Mutations of an antibody Fv against an HxlR family transcriptional regulator

The target was an HxlR family transcriptional regulator: MTAGQKCPVETTVDVTGGKWKPMIIYRLLDGPRRFGELRRLVGDPSQRSLTMQLRELEADGIVDREVFAEVPPRVEYSLTPFGQTLAPVLIAMRDWGIAFQKRRSQSEACLR

The starting Fv, with its heavy and light chains each numbered sequentially, was: VH: QITLKESGPTLVKPTQTLTLTCTFSGFSMSESYVKVSWIRQPPGKALEWLASITGFNLKVYNPSLKSRLTVTKDTSKNQVVLTMTNMDPVDTATYYCARNYRRYFDYWGQGTLVTVSS VL: DIQMTQSPSSLSTSVGDRVTITCRASQDIDDEVAWYQQKPGKAPKLLIYDASNLASGVASRFSGSGSGTDFTFTISSLQPEDVATYFCQQSLELRYTFGQGTKLEIK

Co-folded model of the target and the binder:
């Protein structure tokens, strides 16, 4: 790899890594979510933290934000078509995590 | 136009393994937010979700039954297969496969009654 | 697990009456509730999703409301063909759970 090009693994980690982004993407695999429900599903990050994570995912083309005209307005977050291609990556991470947790005698993984 | 149909044995002995096949048509598991799910209903009792599988092979199981359940798919045949080990008379129920779209079950098969007895 | 507690367990009313069935979630589930109709010997049919949205092809006499933990399903004017068991389902968590159902009969 030349200067200015990252290893593709590093690129994937930059886009999907961190405390909250993998779980955000995972929780959107089955359909759109509102902010409040997404916040609860990923482990109650602060509102500011979750907003920032979602903005970064949106800037990277992974997440769409949609506003529906109703009263009050409904806002939903969903995966873009490109974002949905991360599903195999997330599943591989989950499967590896399950195997690792079994080595530590822990059985409850992603479904908490 | 969307249909799902359950097939498999209707009588199973205690300790045996149940294998049920869901054959579906009118949709593809490659569509966004689509899962195929198995739900059961013991006679006169509430529905109990068992498992779901997506086109990208994400599998989710009811935690109380996880050690006994396996769900797989064959997308070339439009089939999803549920395997449930160590059957017991309390597992007697009607077993449904259903399409789960955006987390709701919008199309259901007719169901198949599975009786577990000696 | 999110428990869905439904009431009443059974209900007997007259054609034309307003019917109200409630469902309470054990935790805040926003609007992630569906309502199903199950006629005797038949598979369930989706009526309401996201607490208040009518599914395609469903009669307008059916409605839903609520958010958070308390949800209501209503039939504005009961028809003879509405004899069925009705139940709610939470869809916030991947481990989907259902209410025990409300058996609706006509006097």

All structures and outcomes described here were computed, and none was confirmed by experiment.

Heavy M29L, E31T and F56Y with light D31E improved predicted binding, and this design became the running best. Heavy Phe56 had rested against target Leu29, Ala87 and Ile91. The tyrosine gave up Ile91 but added a hydrogen bond to the Leu29 backbone. Light Glu31 kept the salt bridge to target Arg34 and no longer lay near the like charge of target Glu37. Either change may have helped, whereas heavy positions 29 and 31 made no lasting contact.

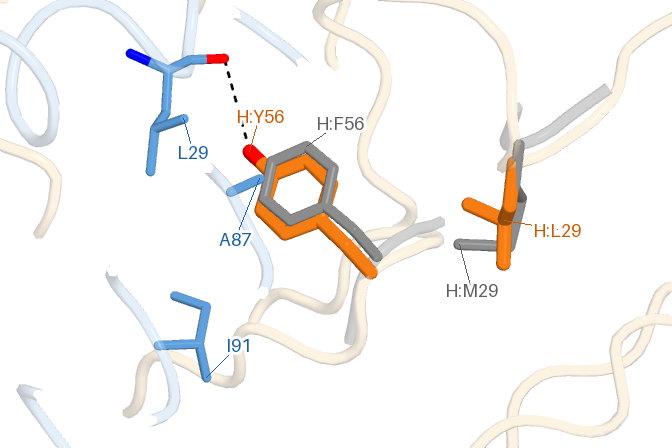
Heavy F56Y and M29L are shown with target Leu29, Ala87 and Ile91, with old side chains gray, new ones orange and target residues blue. The close-ups each come from a single predicted structure, whose polar contacts are dashed; only those that persist from model to model count as bonds in the text.

The design with heavy Y33K, T54Q and V60F was predicted to be strongly affinity-lowering and was discarded. Heavy Tyr33 had lain along target residues Leu29 to Pro32, while the other two positions had no stable contact. The variant could not be placed reliably on the target, so the cause remained unclear.

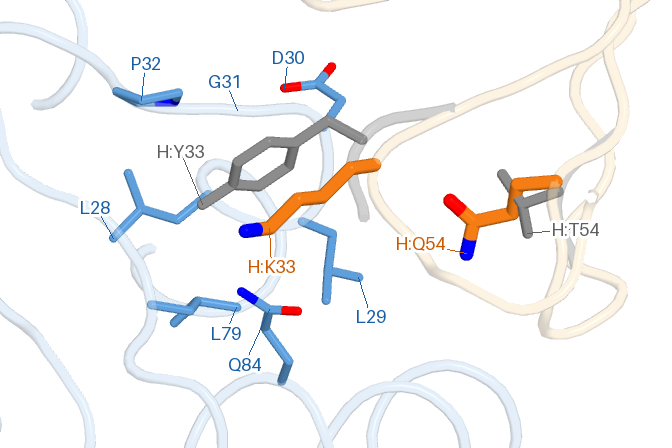
Heavy Y33K and T54Q are laid onto the earlier pose, beside target Leu28 to Pro32.

When introduced into the running best, heavy L58I, R102K and R103Q severely impaired modelled binding. Heavy Leu58 had contacted target Ile91 and Arg94, and heavy Arg102 had paired with target Glu76. Heavy Arg103 had formed a salt bridge with target Asp30 and hydrogen bonds to the backbone from Asp30 to Pro32. No dependable pose emerged, but a shorter, neutral glutamine would be unlikely to reproduce that network.

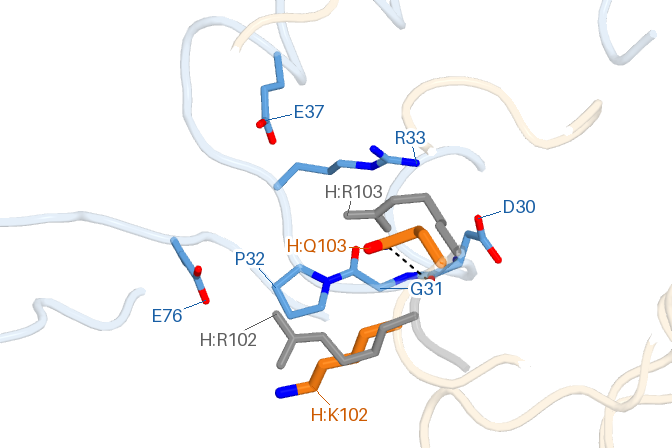
Heavy R103Q and R102K are shown with target Asp30 to Arg33 and Glu76.

Had heavy Y33S and Y56K with light I29Q been adopted, the target would be expected to be held far more weakly. Two aromatic rings that flanked target Leu29 were removed at once, along with a light-chain isoleucine that only grazed target Arg40. Lost packing was a plausible cause, although the new binding geometry was uncertain.

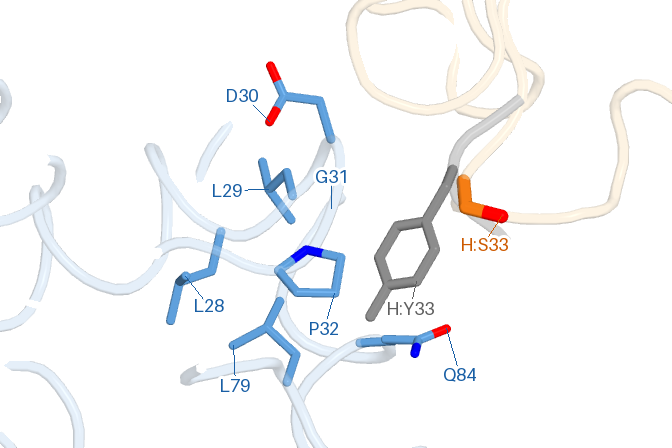
Heavy Y33S is laid onto the earlier pose, beside target Leu28 to Pro32.

For heavy S32N and V60F with light Y96K, the computed verdict was improved binding, and all three were carried forward. Light Tyr96 had scarcely reached target Asp30, whereas the lysine formed a salt bridge with it. Heavy Phe60 reached target Ile91, which the smaller valine had not, and heavy Asn32 preserved the hydrogen bond to target Gln84. The binder also shifted, giving heavy Tyr33 hydrogen bonds to the backbone of target Leu28 and Leu79 at the cost of some other contacts. The new charge pair, the hydrophobic contact and the shift may all have contributed.

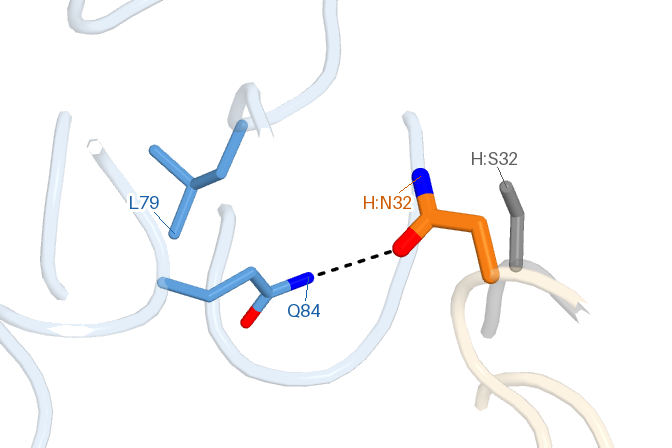
Heavy S32N is shown with target Leu79 and Gln84, the old binder laid onto the new pose.

The design with light E32D, L92V and E93R was predicted to be a worse binder than the running best. Light Glu93 had formed a hydrogen bond with target Tyr26 and a salt bridge with target Arg27, and the charge reversal removed both. Light Val92 largely lost the leucine's packing against target Arg27 and Leu41. As light Asp32 still paired with target Arg33, positions 92 and 93 were the likelier causes.

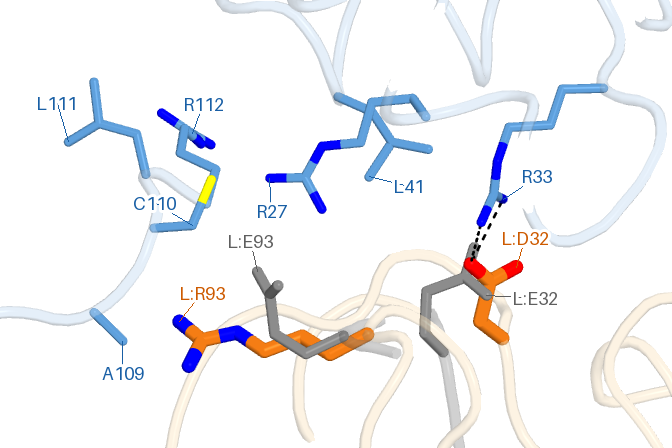
Light E93R and E32D are shown with target Arg27, Arg33 and Arg112.

Heavy R102V with light Q27E and K96N greatly weakened predicted binding. The short valine only brushed target Gly31 and Pro32, where the arginine had packed, and light Asn96 lost the salt bridge to target Asp30. Light position 27 gave up only marginal contacts. The binder shifted, consistent with a looser hold on this target loop.

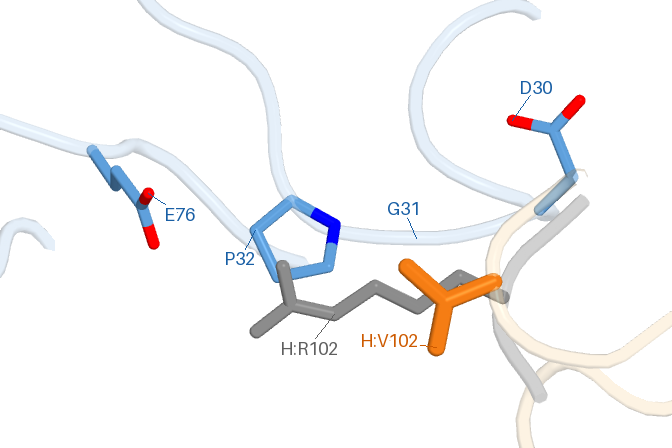
Heavy R102V is shown with target Asp30, Gly31, Pro32 and Glu76.

The combination of heavy Y33W and R102L with light L94M was modelled as strongly affinity-lowering. Tryptophan still covered target Asp30 to Pro32 but lacked the tyrosine's hydrogen bonds to the target backbone. Heavy Leu102 lost contact with target Gly31, and light Met94 with target Ile91. Hydrophobic bulk apparently did not make up for the lost fit.

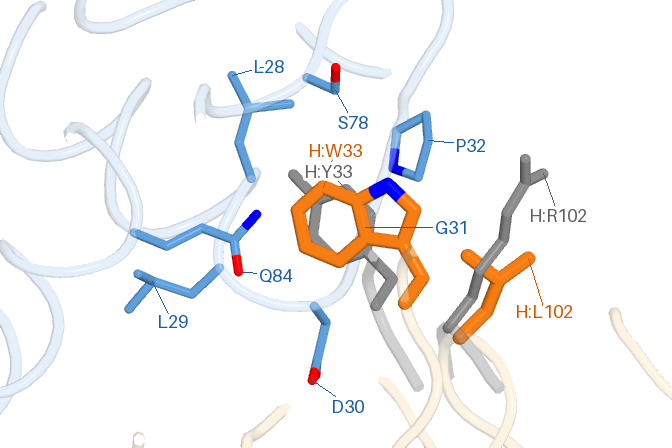
Heavy Y33W and R102L are shown with target Leu28 to Pro32, Ser78 and Gln84.

When introduced together, heavy F60Y with light S91T and L92Y had essentially no effect on predicted binding and were not kept. Heavy Tyr60 retained the contact with target Ile91, and light position 91 stayed peripheral. Light Tyr92 preserved the leucine's packing and added hydrogen bonds to target Arg27, but light Glu93 lost its salt bridge to that arginine, so gain and loss may have cancelled.

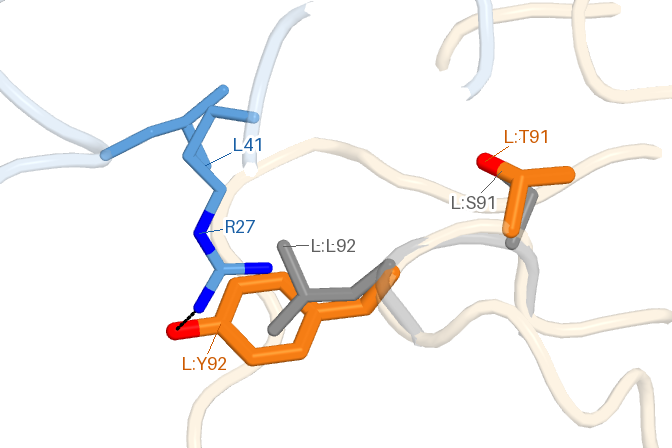
Light L92Y and S91T are shown with target Arg27 and Leu41.

With heavy Y33I, K35N and L58W and light L94F in place, the target was expected to be held far more weakly. These mutations removed the hydrogen-bonding ring of heavy Tyr33 and the charge that heavy Lys35 offered target Asp30. They also put larger rings where leucines had met target Gln84 and Pro88 (heavy 58) and target Leu29, Asp30 and Ile91 (light 94). Without a credible pose, lost bonds could not be distinguished from crowding.

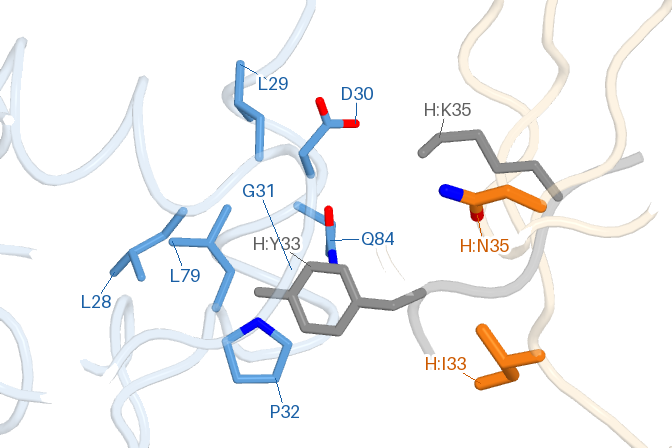
Heavy Y33I and K35N are laid onto the earlier pose, beside target Leu28 to Pro32.

For heavy K35Y with light Q27S and D30Q, the predicted verdict was impaired binding. Heavy Tyr35 lost the lysine's salt bridge to target Asp30, and light Gln30 reduced a salt bridge with target Arg40 to a hydrogen bond. Light position 27 lost only a faint contact. Although heavy Arg103 now paired with target Asp30, this seemingly did not compensate.

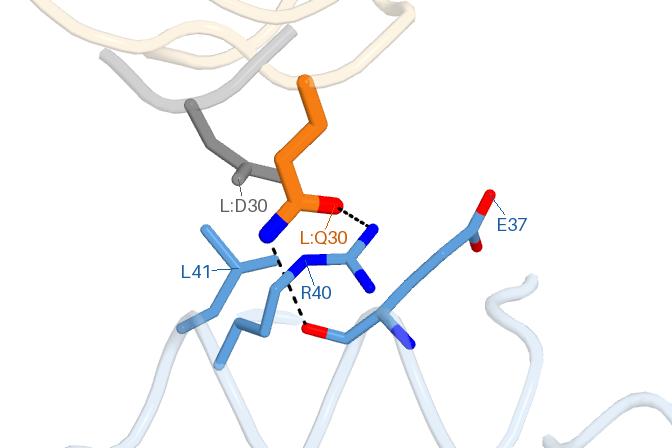
Light D30Q is shown with target Glu37, Arg40 and Leu41.

The design with heavy R103F and light D30I and E32I was modelled as a far worse binder than the running best. Phenylalanine still lay against the target loop, but its ring could not donate the arginine's hydrogen bonds to the Gly31 and Pro32 backbone. The isoleucines abolished salt bridges to target Arg40 and Arg33. Nonpolar side chains appeared poorly suited to this charged surface.

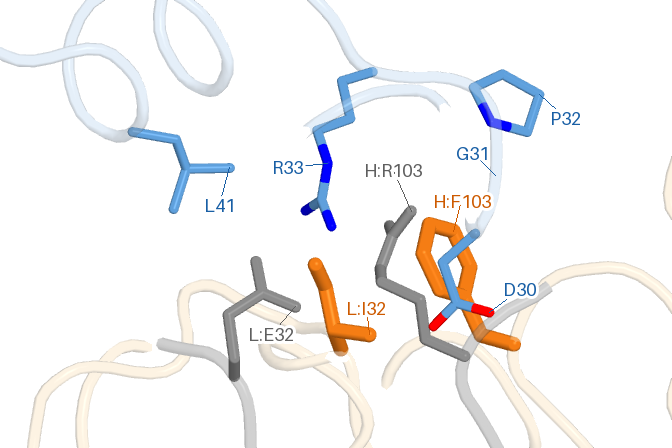
Heavy R103F and light E32I are shown with target Asp30 to Arg33 and Leu41.

Heavy Y33K, L58V and Y104R improved predicted binding and gave the new running best. Of the tyrosine's extensive contacts, heavy Lys33 kept only target Pro32. Heavy Val58 kept target Gln84 but not Pro88, and heavy position 104 made no stable contact before or after. Elsewhere, heavy Asn32 exchanged its hydrogen bond to target Gln84 for one to Ser78, and heavy Arg103 regained one to the target Asp30 backbone. These contacts did not readily explain the gain. Y33K had also been part of a much poorer design, which suggested that its effect depended on context or that it had not caused that loss.

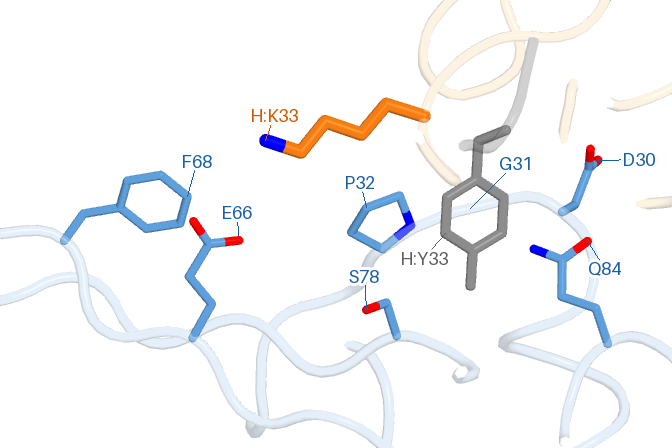
Heavy Y33K is shown with target Asp30 to Pro32, Glu66, Phe68 and Ser78.

The design with heavy R102N and light Q27F and E32Y was computed to be affinity-lowering. Heavy Arg102 had formed a salt bridge with target Glu76, and light Glu32 one with target Arg33. Both disappeared, and in the shifted pose heavy Lys35 also lost its bridge to target Asp30. New hydrogen bonds from light Tyr32 to target Arg34 and Glu37, and packing of light Phe27 against target Arg112, were apparently insufficient replacements.

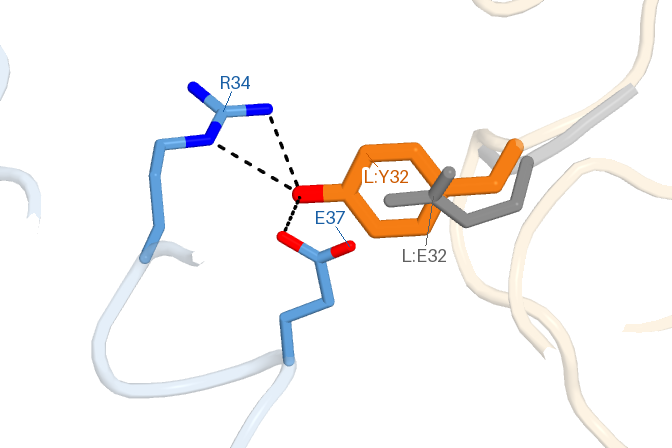
Light E32Y is shown with target Arg34 and Glu37, the old binder laid onto the new pose.

When introduced into the running best, heavy Y56F and R102Y with light E32A severely impaired predicted binding. Heavy Tyr102 still covered target Pro32 but no longer paired with Glu76, light Ala32 lost target Arg33, and heavy Phe56 kept target Pro81 but not Gln84. The repeated loss of the same two salt bridges suggested that at least one mattered.

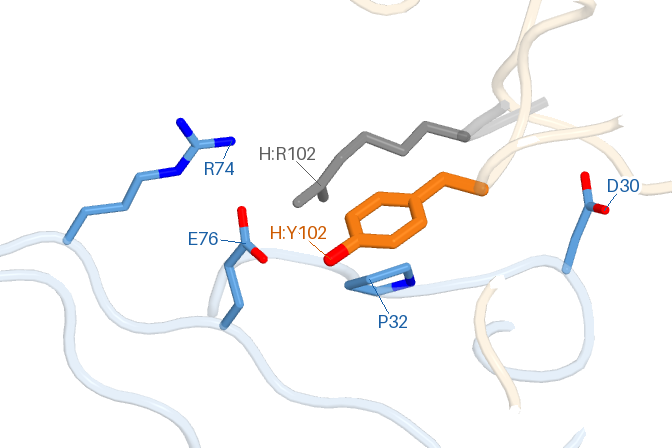
Heavy R102Y is shown with target Asp30, Pro32, Arg74 and Glu76.

Had heavy N32E, K33Y and T54Q been adopted, the predicted hold on the target would have been weaker. Heavy Asn32 had donated or accepted hydrogen bonds with target Ser78 and the Leu79 backbone. Glutamate lost these and brought a negative charge near target Glu66. This may have outweighed the new hydrogen bonds from heavy Tyr33 to target Ser78 and from heavy Gln54 to target Gln84.

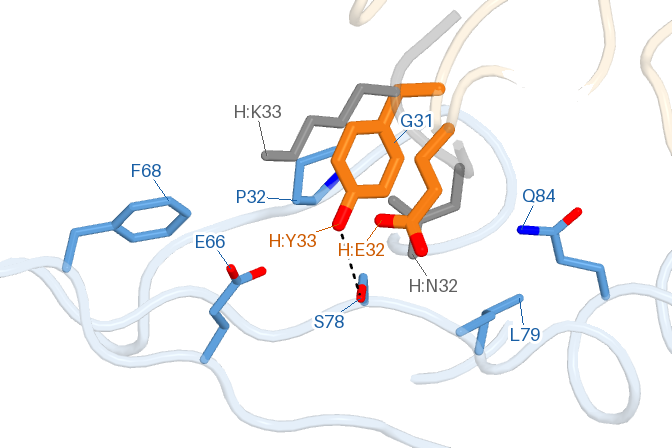
Heavy K33Y and N32E are shown with target Pro32, Glu66, Ser78 and Leu79.

For heavy K35R, F60Y and R102F with light L92E, the computed verdict was severely impaired binding. Heavy position 35 kept its charge and position 60 its ring, but heavy Phe102 had no charge to offer target Glu76, and light Glu92 put a carboxylate where leucine had met target Arg27 and Leu41. The modelled placement was too uncertain to show which change mattered.

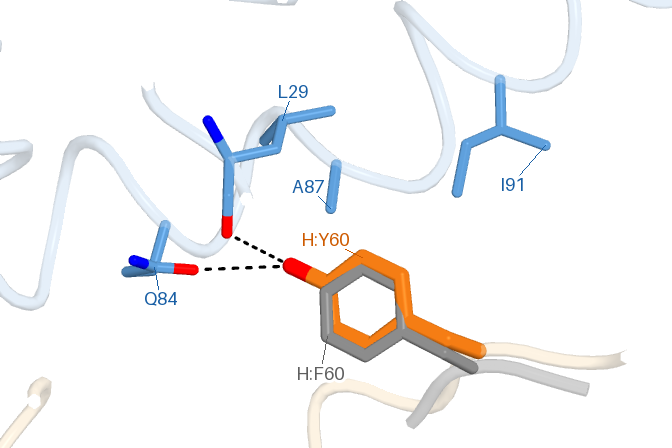
Heavy F60Y is shown with target Leu29, Gln84, Ala87 and Ile91.

The design with light Q27L, E32L and S91R was predicted to be a far worse binder than the running best. Light Leu32 traded the salt bridge with target Arg33 for packing against Glu37, light Arg91 only skimmed target Arg33, and light position 27 stayed out of contact. The binder shifted, separating heavy Val58 from target Gln84 and heavy Phe60 from target Ile91. Removing an acid and adding a base near a target arginine may have displaced it.

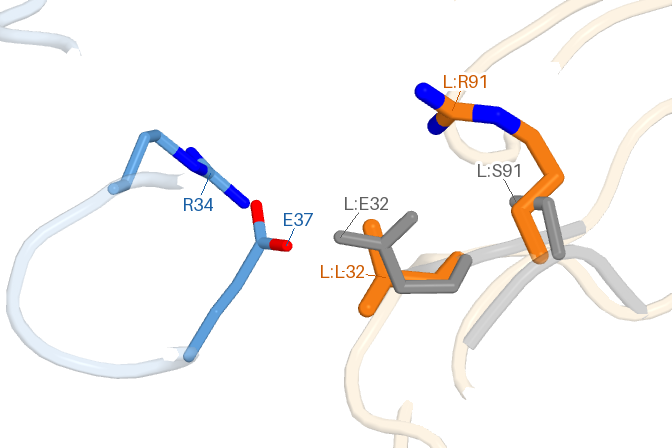
Light E32L and S91R are shown with target Arg34 and Glu37, the old binder laid onto the new pose.

The best design overall carried heavy M29L, E31T, S32N, Y33K, F56Y, L58V, V60F and Y104R with light D31E and Y96K. It was predicted to bind far better than the starting Fv, with moderate confidence in its interface. Its sequence was: VH: QITLKESGPTLVKPTQTLTLTCTFSGFSLSTNKVKVSWIRQPPGKALEWLASITGYNVKFYNPSLKSRLTVTKDTSKNQVVLTMTNMDPVDTATYYCARNYRRRFDYWGQGTLVTVSS VL: DIQMTQSPSSLSTSVGDRVTITCRASQDIDEEVAWYQQKPGKAPKLLIYDASNLASGVASRFSGSGSGTDFTFTISSLQPEDVATYFCQQSLELRKTFGQGTKLEIK

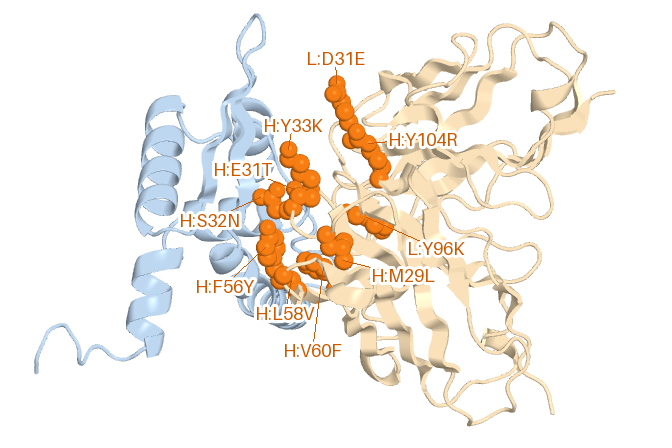
The final complex is shown with the target pale blue, the binder pale orange and side chains that differ from the start as orange spheres.

Because mutations were always made in groups, the preferences of single positions remained inferences. The predictions favored a binder that surrounded the target's Asp30 to Pro32 loop with basic side chains: lysines at heavy 35 and light 96 for Asp30, arginine at heavy 103 for the loop backbone, and arginine at heavy 102 for Pro32 and nearby Glu76. They favored acids at light 30, 32 and 93, opposite target Arg40, Arg33 and Arg27, and a neutral hydrogen-bonding residue at heavy 32 near target Ser78. Packing came from an aromatic ring at heavy 60 against target Ala87 and Ile91, heavy Tyr56 and Val58 around target Gln84, and leucines at light 92 and 94. The predictions disfavored designs that neutralized or reversed these paired charges, placed an acid near target Glu66, or replaced heavy Arg102, heavy Arg103 or light Glu32, even where the replacement still made contact with the target.